# Design review: a minibinder for SarZ

The target was the HTH-type transcriptional regulator SarZ.

Target sequence: MSSQHPHLTDQLCFAIYNSNRLLNQFYKKSLSPFGLTYTQYLVLLALWEKNGQSLQALGQKLNLASNTLTPLLRRLEDKGLLMRLRPEKDQRQLIVQLTDRGEKLQEEVEKVLNSCLSEVTFFSADKLRDMIKDQQDLAKALKEQN

Starting binder sequence: SKEMQRLFLRMHLALAESFLVFLQAQLEAVEKKHGSGSEEAQALRREIRETKEFVKFLKAILN

Predicted complex (target, then binder):
């Protein structure tokens, strides 16, 4: 059995690794009642903020290559949450439009996420802002080591 | 609330950026020890690529 404690940097690396994995699992679990992956939820967030975007505009906004975005949109379309439409005036465009079900889903997803977050978040919004700033400063410092 | 949900996403973004830096350091160490063509190095490169794409995506959502 080792008698030495890990260096602080090693403890931080492990904690960051575990926290990242647990956050991904949190969203996977929280979104499972809706049959949504975390990534699908992020696409919906963009559409809930601005509906009816062209595929090109959405890809540019999300900084996603077409080969990544197209399968995500297809899966959401298969779930009945959005449609991909070609306008009569410009058949080269593909417009991504939420269905009524996709629009109404926003409120239900937000209610579940708020409930799930309240179960795991013990901090006020102000405390979370402080933690985010500290984490951003840490990430910047770590990047500058290289 | 919408504010809390976005704050949690911002926390995940910041965490993922730190995680990416640690993955890159781990890759360097694995390459020195096992070679750049090792299965361990290849697995880390895949995870780094996926994490980079996630970071880019989440940044775009959060602006």

All structures and binding effects described here came from computational prediction, with no laboratory measurement behind them.

## The middle of helix 1 and the face of helix 2

The first candidate was A14R, where the alanine in the binder's first helix lay against target Q135. It was predicted to bind more weakly than the starting design. The arginine reached target Q136 as well, but the contacts did not explain the decline.

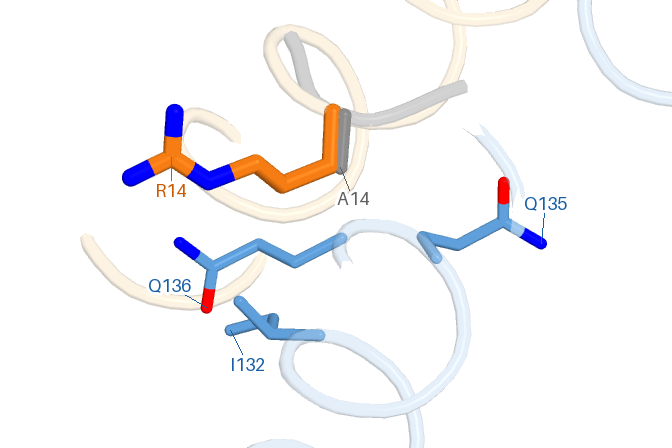
A14R near target I132, Q135 and Q136, with the old side chain in gray, the new one in orange and target residues in blue. Each close-up shows one of several predicted models, with close polar atoms joined by dashes; the text counts only contacts that most of the models share.

L58F replaced a leucine in the binder's second helix that rested on target L42. In this variant, the modelled interaction was greatly weakened. The ring added target Y38, while binder L7, A14 and F22 lost contacts along helix 1, suggesting that the bulk disturbed the seating of the whole binder.

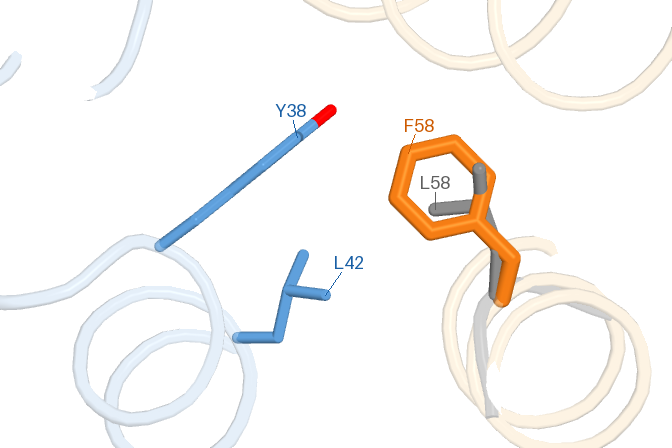
L58F beside target Y38 and L42.

F54Y added a hydroxyl to a ring that leaned on target Y38. In silico, affinity declined relative to the running best. The tyrosine hydrogen-bonded to target N20 and N24, while binder H12 switched its hydrogen bond from N20 to N24. The hydroxyl may have competed with an already satisfied polar network.

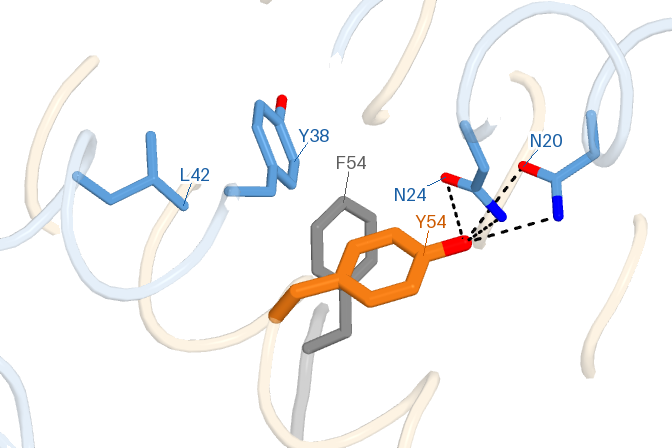
F54Y among target N20, N24, Y38 and L42.

K56M/F57Y changed a lysine that grazed target L62 and N63, and a phenylalanine nestled among target T39, L42, V43, L62 and L64. With this pair, the binder likely ranked far below the running best. The methionine met N63, the tyrosine lost V43 and L62, and binder F22 lost most of its partners. A hydroxyl may suit this largely nonpolar pocket poorly, though neither replacement was tried alone.

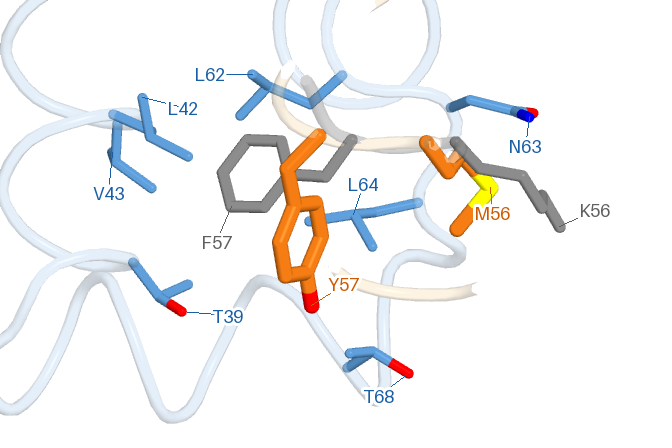
K56M/F57Y with target T39, L42, V43, L62, N63, L64 and T68.

## Along helix 1 and across to helix 2

E3A/A16F replaced a glutamate salt-bridged to target R129 and an alanine that just brushed target N20. Weaker binding than the running best was predicted. Binder A3 held no steady contact, and F16 lay against N20. Either the lost charge pair or a large ring beside a polar amide could have been responsible.

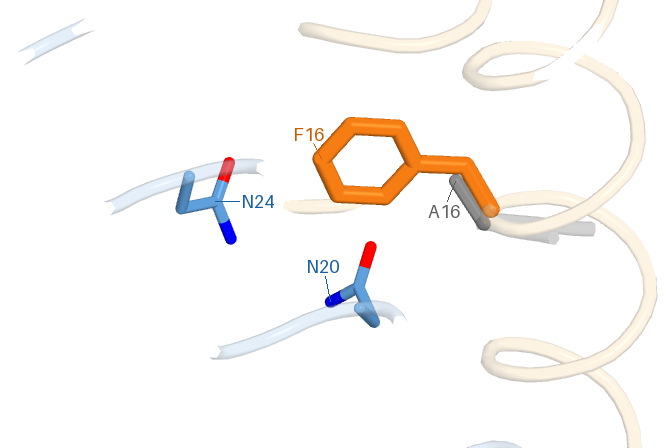
A16F near target N20 and N24.

F19W/K56N altered the ring resting on target Y17 and the lysine at the fringe of target L62 and N63. The computed interaction was strengthened, and this candidate became the running best. The tryptophan kept Y17, and the asparagine only skimmed N63. A broader aromatic surface plausibly helped, but its share could not be separated from that of K56N.

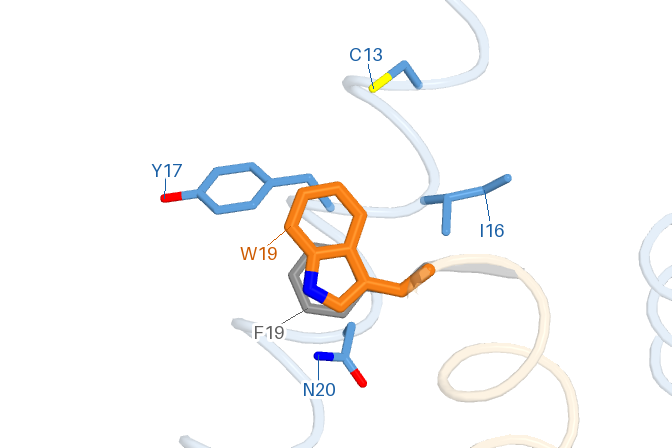
F19W with target C13, I16, Y17 and N20.

S1L/F57W changed the serine whose backbone hydrogen-bonded to target N114, and the phenylalanine then contacting target T39, L42, L62 and L64. Predicted affinity fell relative to the running best. The leucine lost the hydrogen bond, while the tryptophan gave up L62 and reached target V43 and L72. The loosened terminus or an oversized ring might have outweighed that reach.

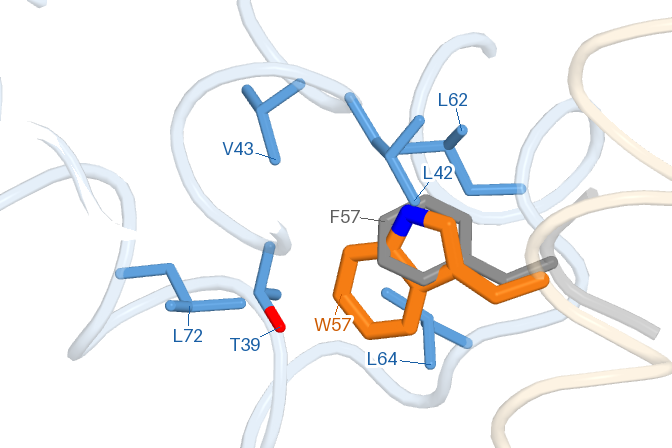
F57W among target T39, L42, V43, L62, L64 and L72.

R10W/I61W replaced an arginine lying along target I132 and an isoleucine seated among target L42, L45, A46 and L62. The model placed this binder far below the running best. Binder W10 retained I132, but W61 lost L42 and L62. The indole was probably too large for that aliphatic site, although R10W may have contributed.

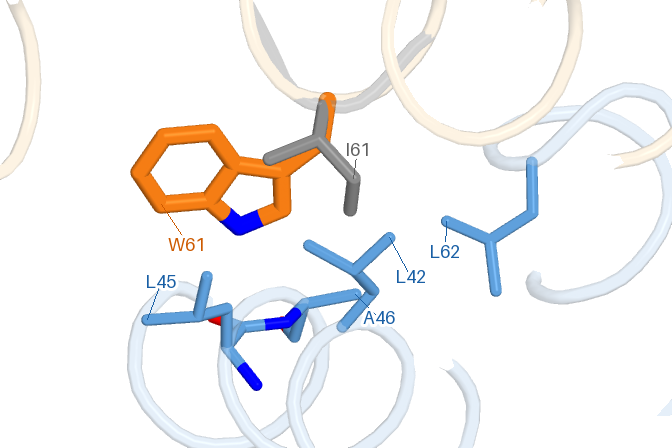
I61W with target L42, L45, A46 and L62.

## The start of helix 1

L7F/F8L swapped two neighbors: the leucine touched target A125, L128, R129 and I132, and the phenylalanine touched target L23, L117 and L128. The variant was expected to bind more weakly than the running best. Both positions lost L128, F7 also lost A125, and binder E3 lost its salt bridge, although L8 gained target F26 and Y27. With composition unchanged, the placement of each shape apparently mattered.

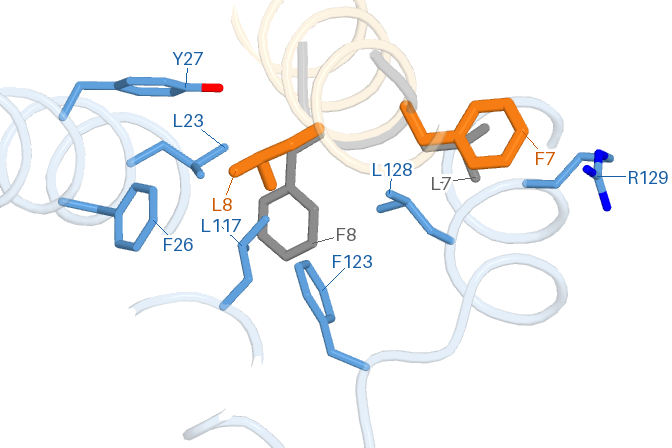
L7F/F8L with target L23, F26, Y27, L117, F123, L128 and R129.

L7R/L9I changed that same leucine and another that lay against target Y27 and Y38. The predicted interaction was severely weakened. The model could not place the binder reliably, leaving no contacts to interpret. Putting a positive charge into a hydrophobic patch beside target R129 was a plausible cause, but L9I was not isolated.

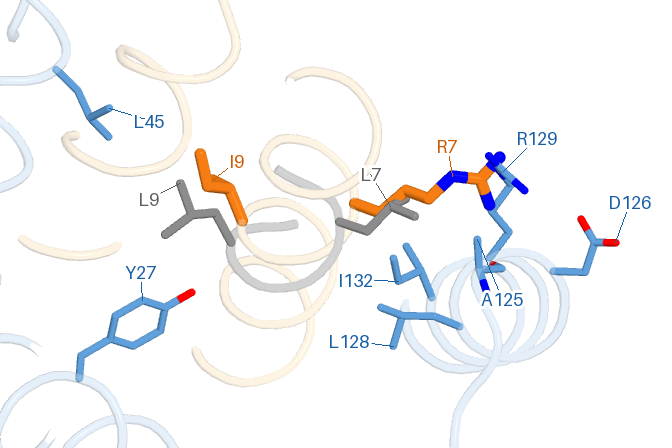
L7R/L9I laid onto the earlier design's pose, with target Y27, L45, A125, D126, L128, R129 and I132.

## The sites around target L42 and L23

E3W/L58W put tryptophans in place of the glutamate paired with target R129 and the leucine on target L42. In silico, affinity dropped far below the running best. No trustworthy binding arrangement emerged. The result echoed L58F and suggested crowding at binder position 58, with loss of the salt bridge a possible further cost.

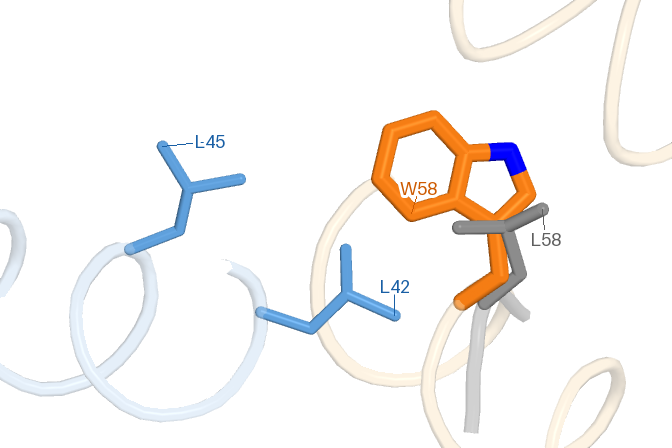
L58W near target L42 and L45.

L15V/L58Y changed a leucine touching target S19 and Q135, together with the leucine on target L42. This binder likely ranked far below the running best. The valine added target N20 and L23, and the tyrosine added target Y38. Binder H12 again traded its N20 hydrogen bond for N24, and binder I61 lost target A46. Since every aromatic tried at position 58 had accompanied a large decline, the tyrosine was the stronger suspect.

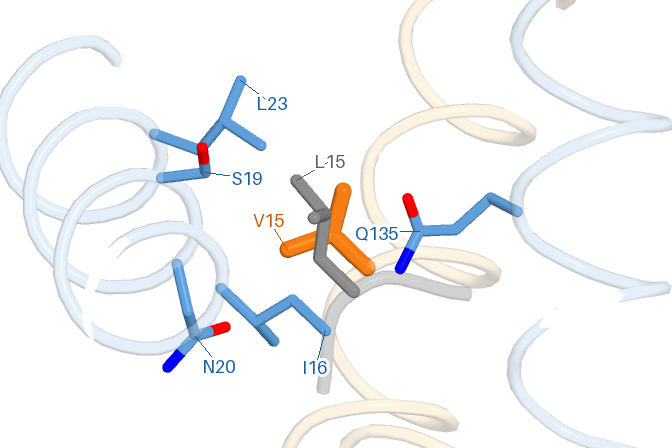
L15V with target I16, S19, N20, L23 and Q135.

M11F/F57L replaced a methionine against target M131 and I132, and the phenylalanine among target T39, L42, L62 and L64. Stronger binding was predicted, making this the new running best. Binder F11 kept both partners and added L23 and Q135, while L57 gave up only L64. Binder L9, A14 and L15 also gained contacts. Filling space under helix 1 while trimming helix 2 may have improved the seating, though neither replacement could be credited alone.

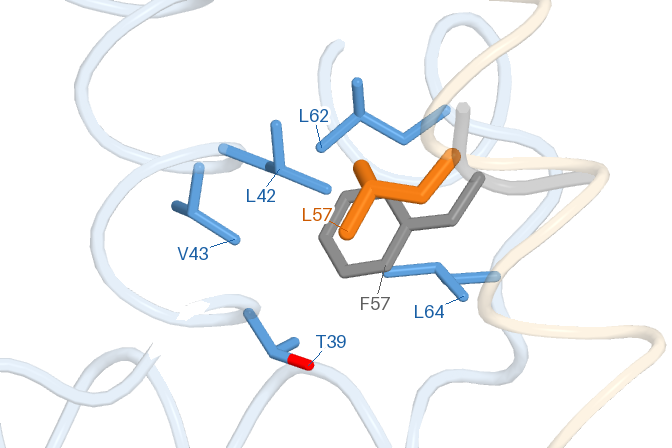
F57L among target T39, L42, V43, L62 and L64.

## The edges of the interface

E3Q/Q5L changed the glutamate bridging to target R129 and a glutamine that hydrogen-bonded to target N114 and the E110 backbone while touching L117. The modelled interaction was roughly preserved, and the running best stayed. The salt bridge and those hydrogen bonds disappeared, but the leucine lay against target E110, L113, N114 and L117. Nonpolar contact may have offset the polar losses.

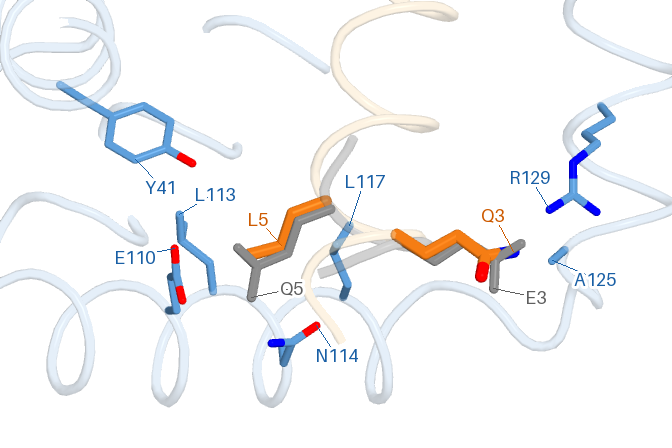
E3Q/Q5L with target Y41, E110, L113, N114, L117, A125 and R129.

R10Q/E17K replaced the arginine along target I132 and a glutamate salt-bridged to target K143. Computed affinity was on par with the running best, and the pair was not kept. The glutamine still touched I132, whereas the lysine merely grazed target A139. The bridge seemed dispensable in this pairing, as solvent-exposed charge pairs often are.

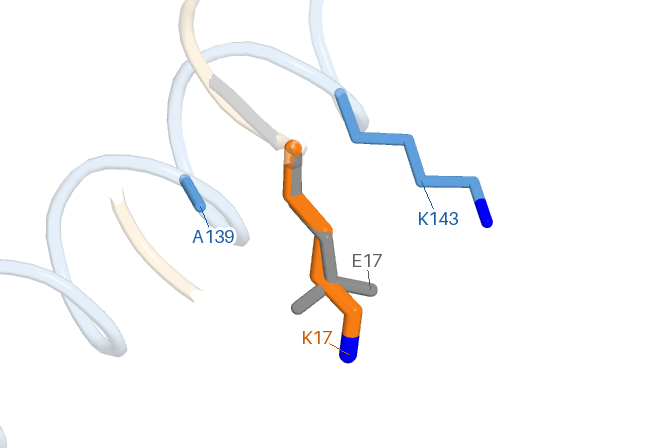
E17K near target A139 and K143.

I61V shortened the isoleucine then contacting target L42, L45 and A46. The binder likely ranked alongside the running best, which was retained. The valine lost A46 but held both leucines, suggesting that a slightly smaller aliphatic residue was sufficient.

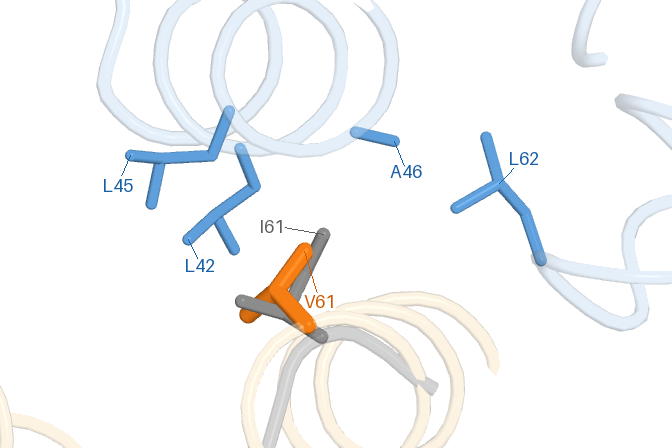
I61V with target L42, L45, A46 and L62.

## The center of helix 1

L15V, this time alone, replaced a leucine touching target I16, S19 and Q135. It was predicted to bind more strongly than the running best and was carried forward. The valine exchanged I16 for target N20 and L23, perhaps because its compact branch fitted closer to the target helix. This further implicated L58Y in the earlier decline, although the background now included M11F/F57L.

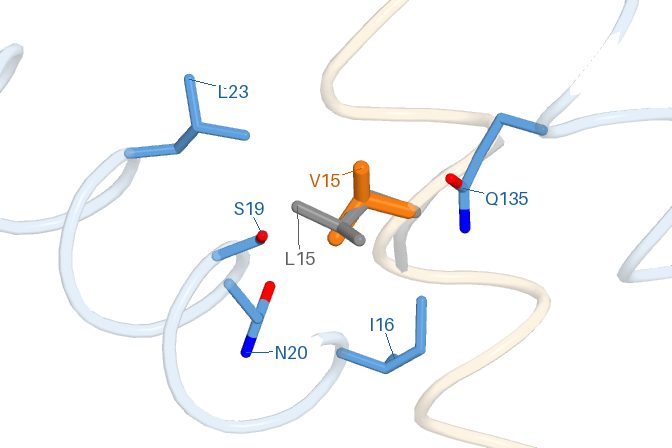
L15V with target I16, S19, N20, L23 and Q135.

## What SarZ wants from a binder

The best design carried M11F/L15V/F19W/K56N/F57L. It had a confidently modelled interface and was predicted to bind far better than the starting design.

Final binder sequence: SKEMQRLFLRFHLAVAESWLVFLQAQLEAVEKKHGSGSEEAQALRREIRETKEFVNLLKAILN

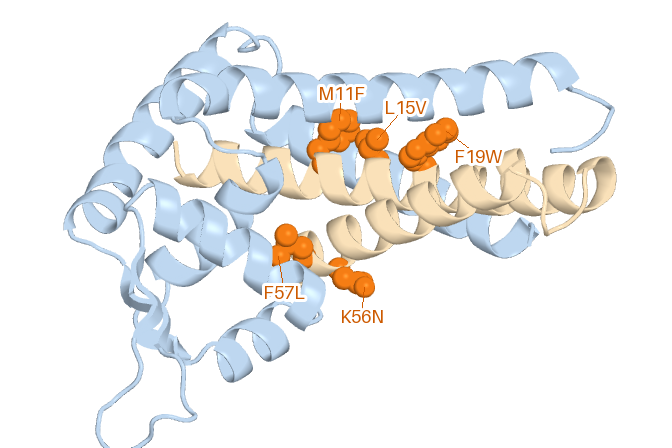
The whole final complex, with the target in pale blue, the binder in pale orange and side chains that differ from the start as orange spheres.

On helix 1, the predictions favored a nonpolar face with closely matched shapes. Binder L7 and F11 covered the patch around target L128 and I132, F8 and L9 met target Y27, and compact V15 sat by target S19 and L23. Binder W19 lay on target Y17, and the unvaried F22 on target I16 and L142. Binder H12, also unvaried, hydrogen-bonded to target N20 and Y38. Evidence for most individual choices came from paired replacements.

On helix 2, they favored phenylalanine at position 54 and modest aliphatic side chains around target L42: leucine at 57 and 58, and isoleucine or valine at 61. The peripheral salt bridges from binder E3 and E17 appeared replaceable in some combinations.

The predictions argued most clearly against aromatics at binder position 58, and also against tyrosine at 54 and arginine at 14. Paired replacements cast further doubt on tyrosine or tryptophan at 57, tryptophan at 61, and arginine or phenylalanine at 7. Overall, they favored side chains that fitted without displacing their neighbors over those that simply reached farther.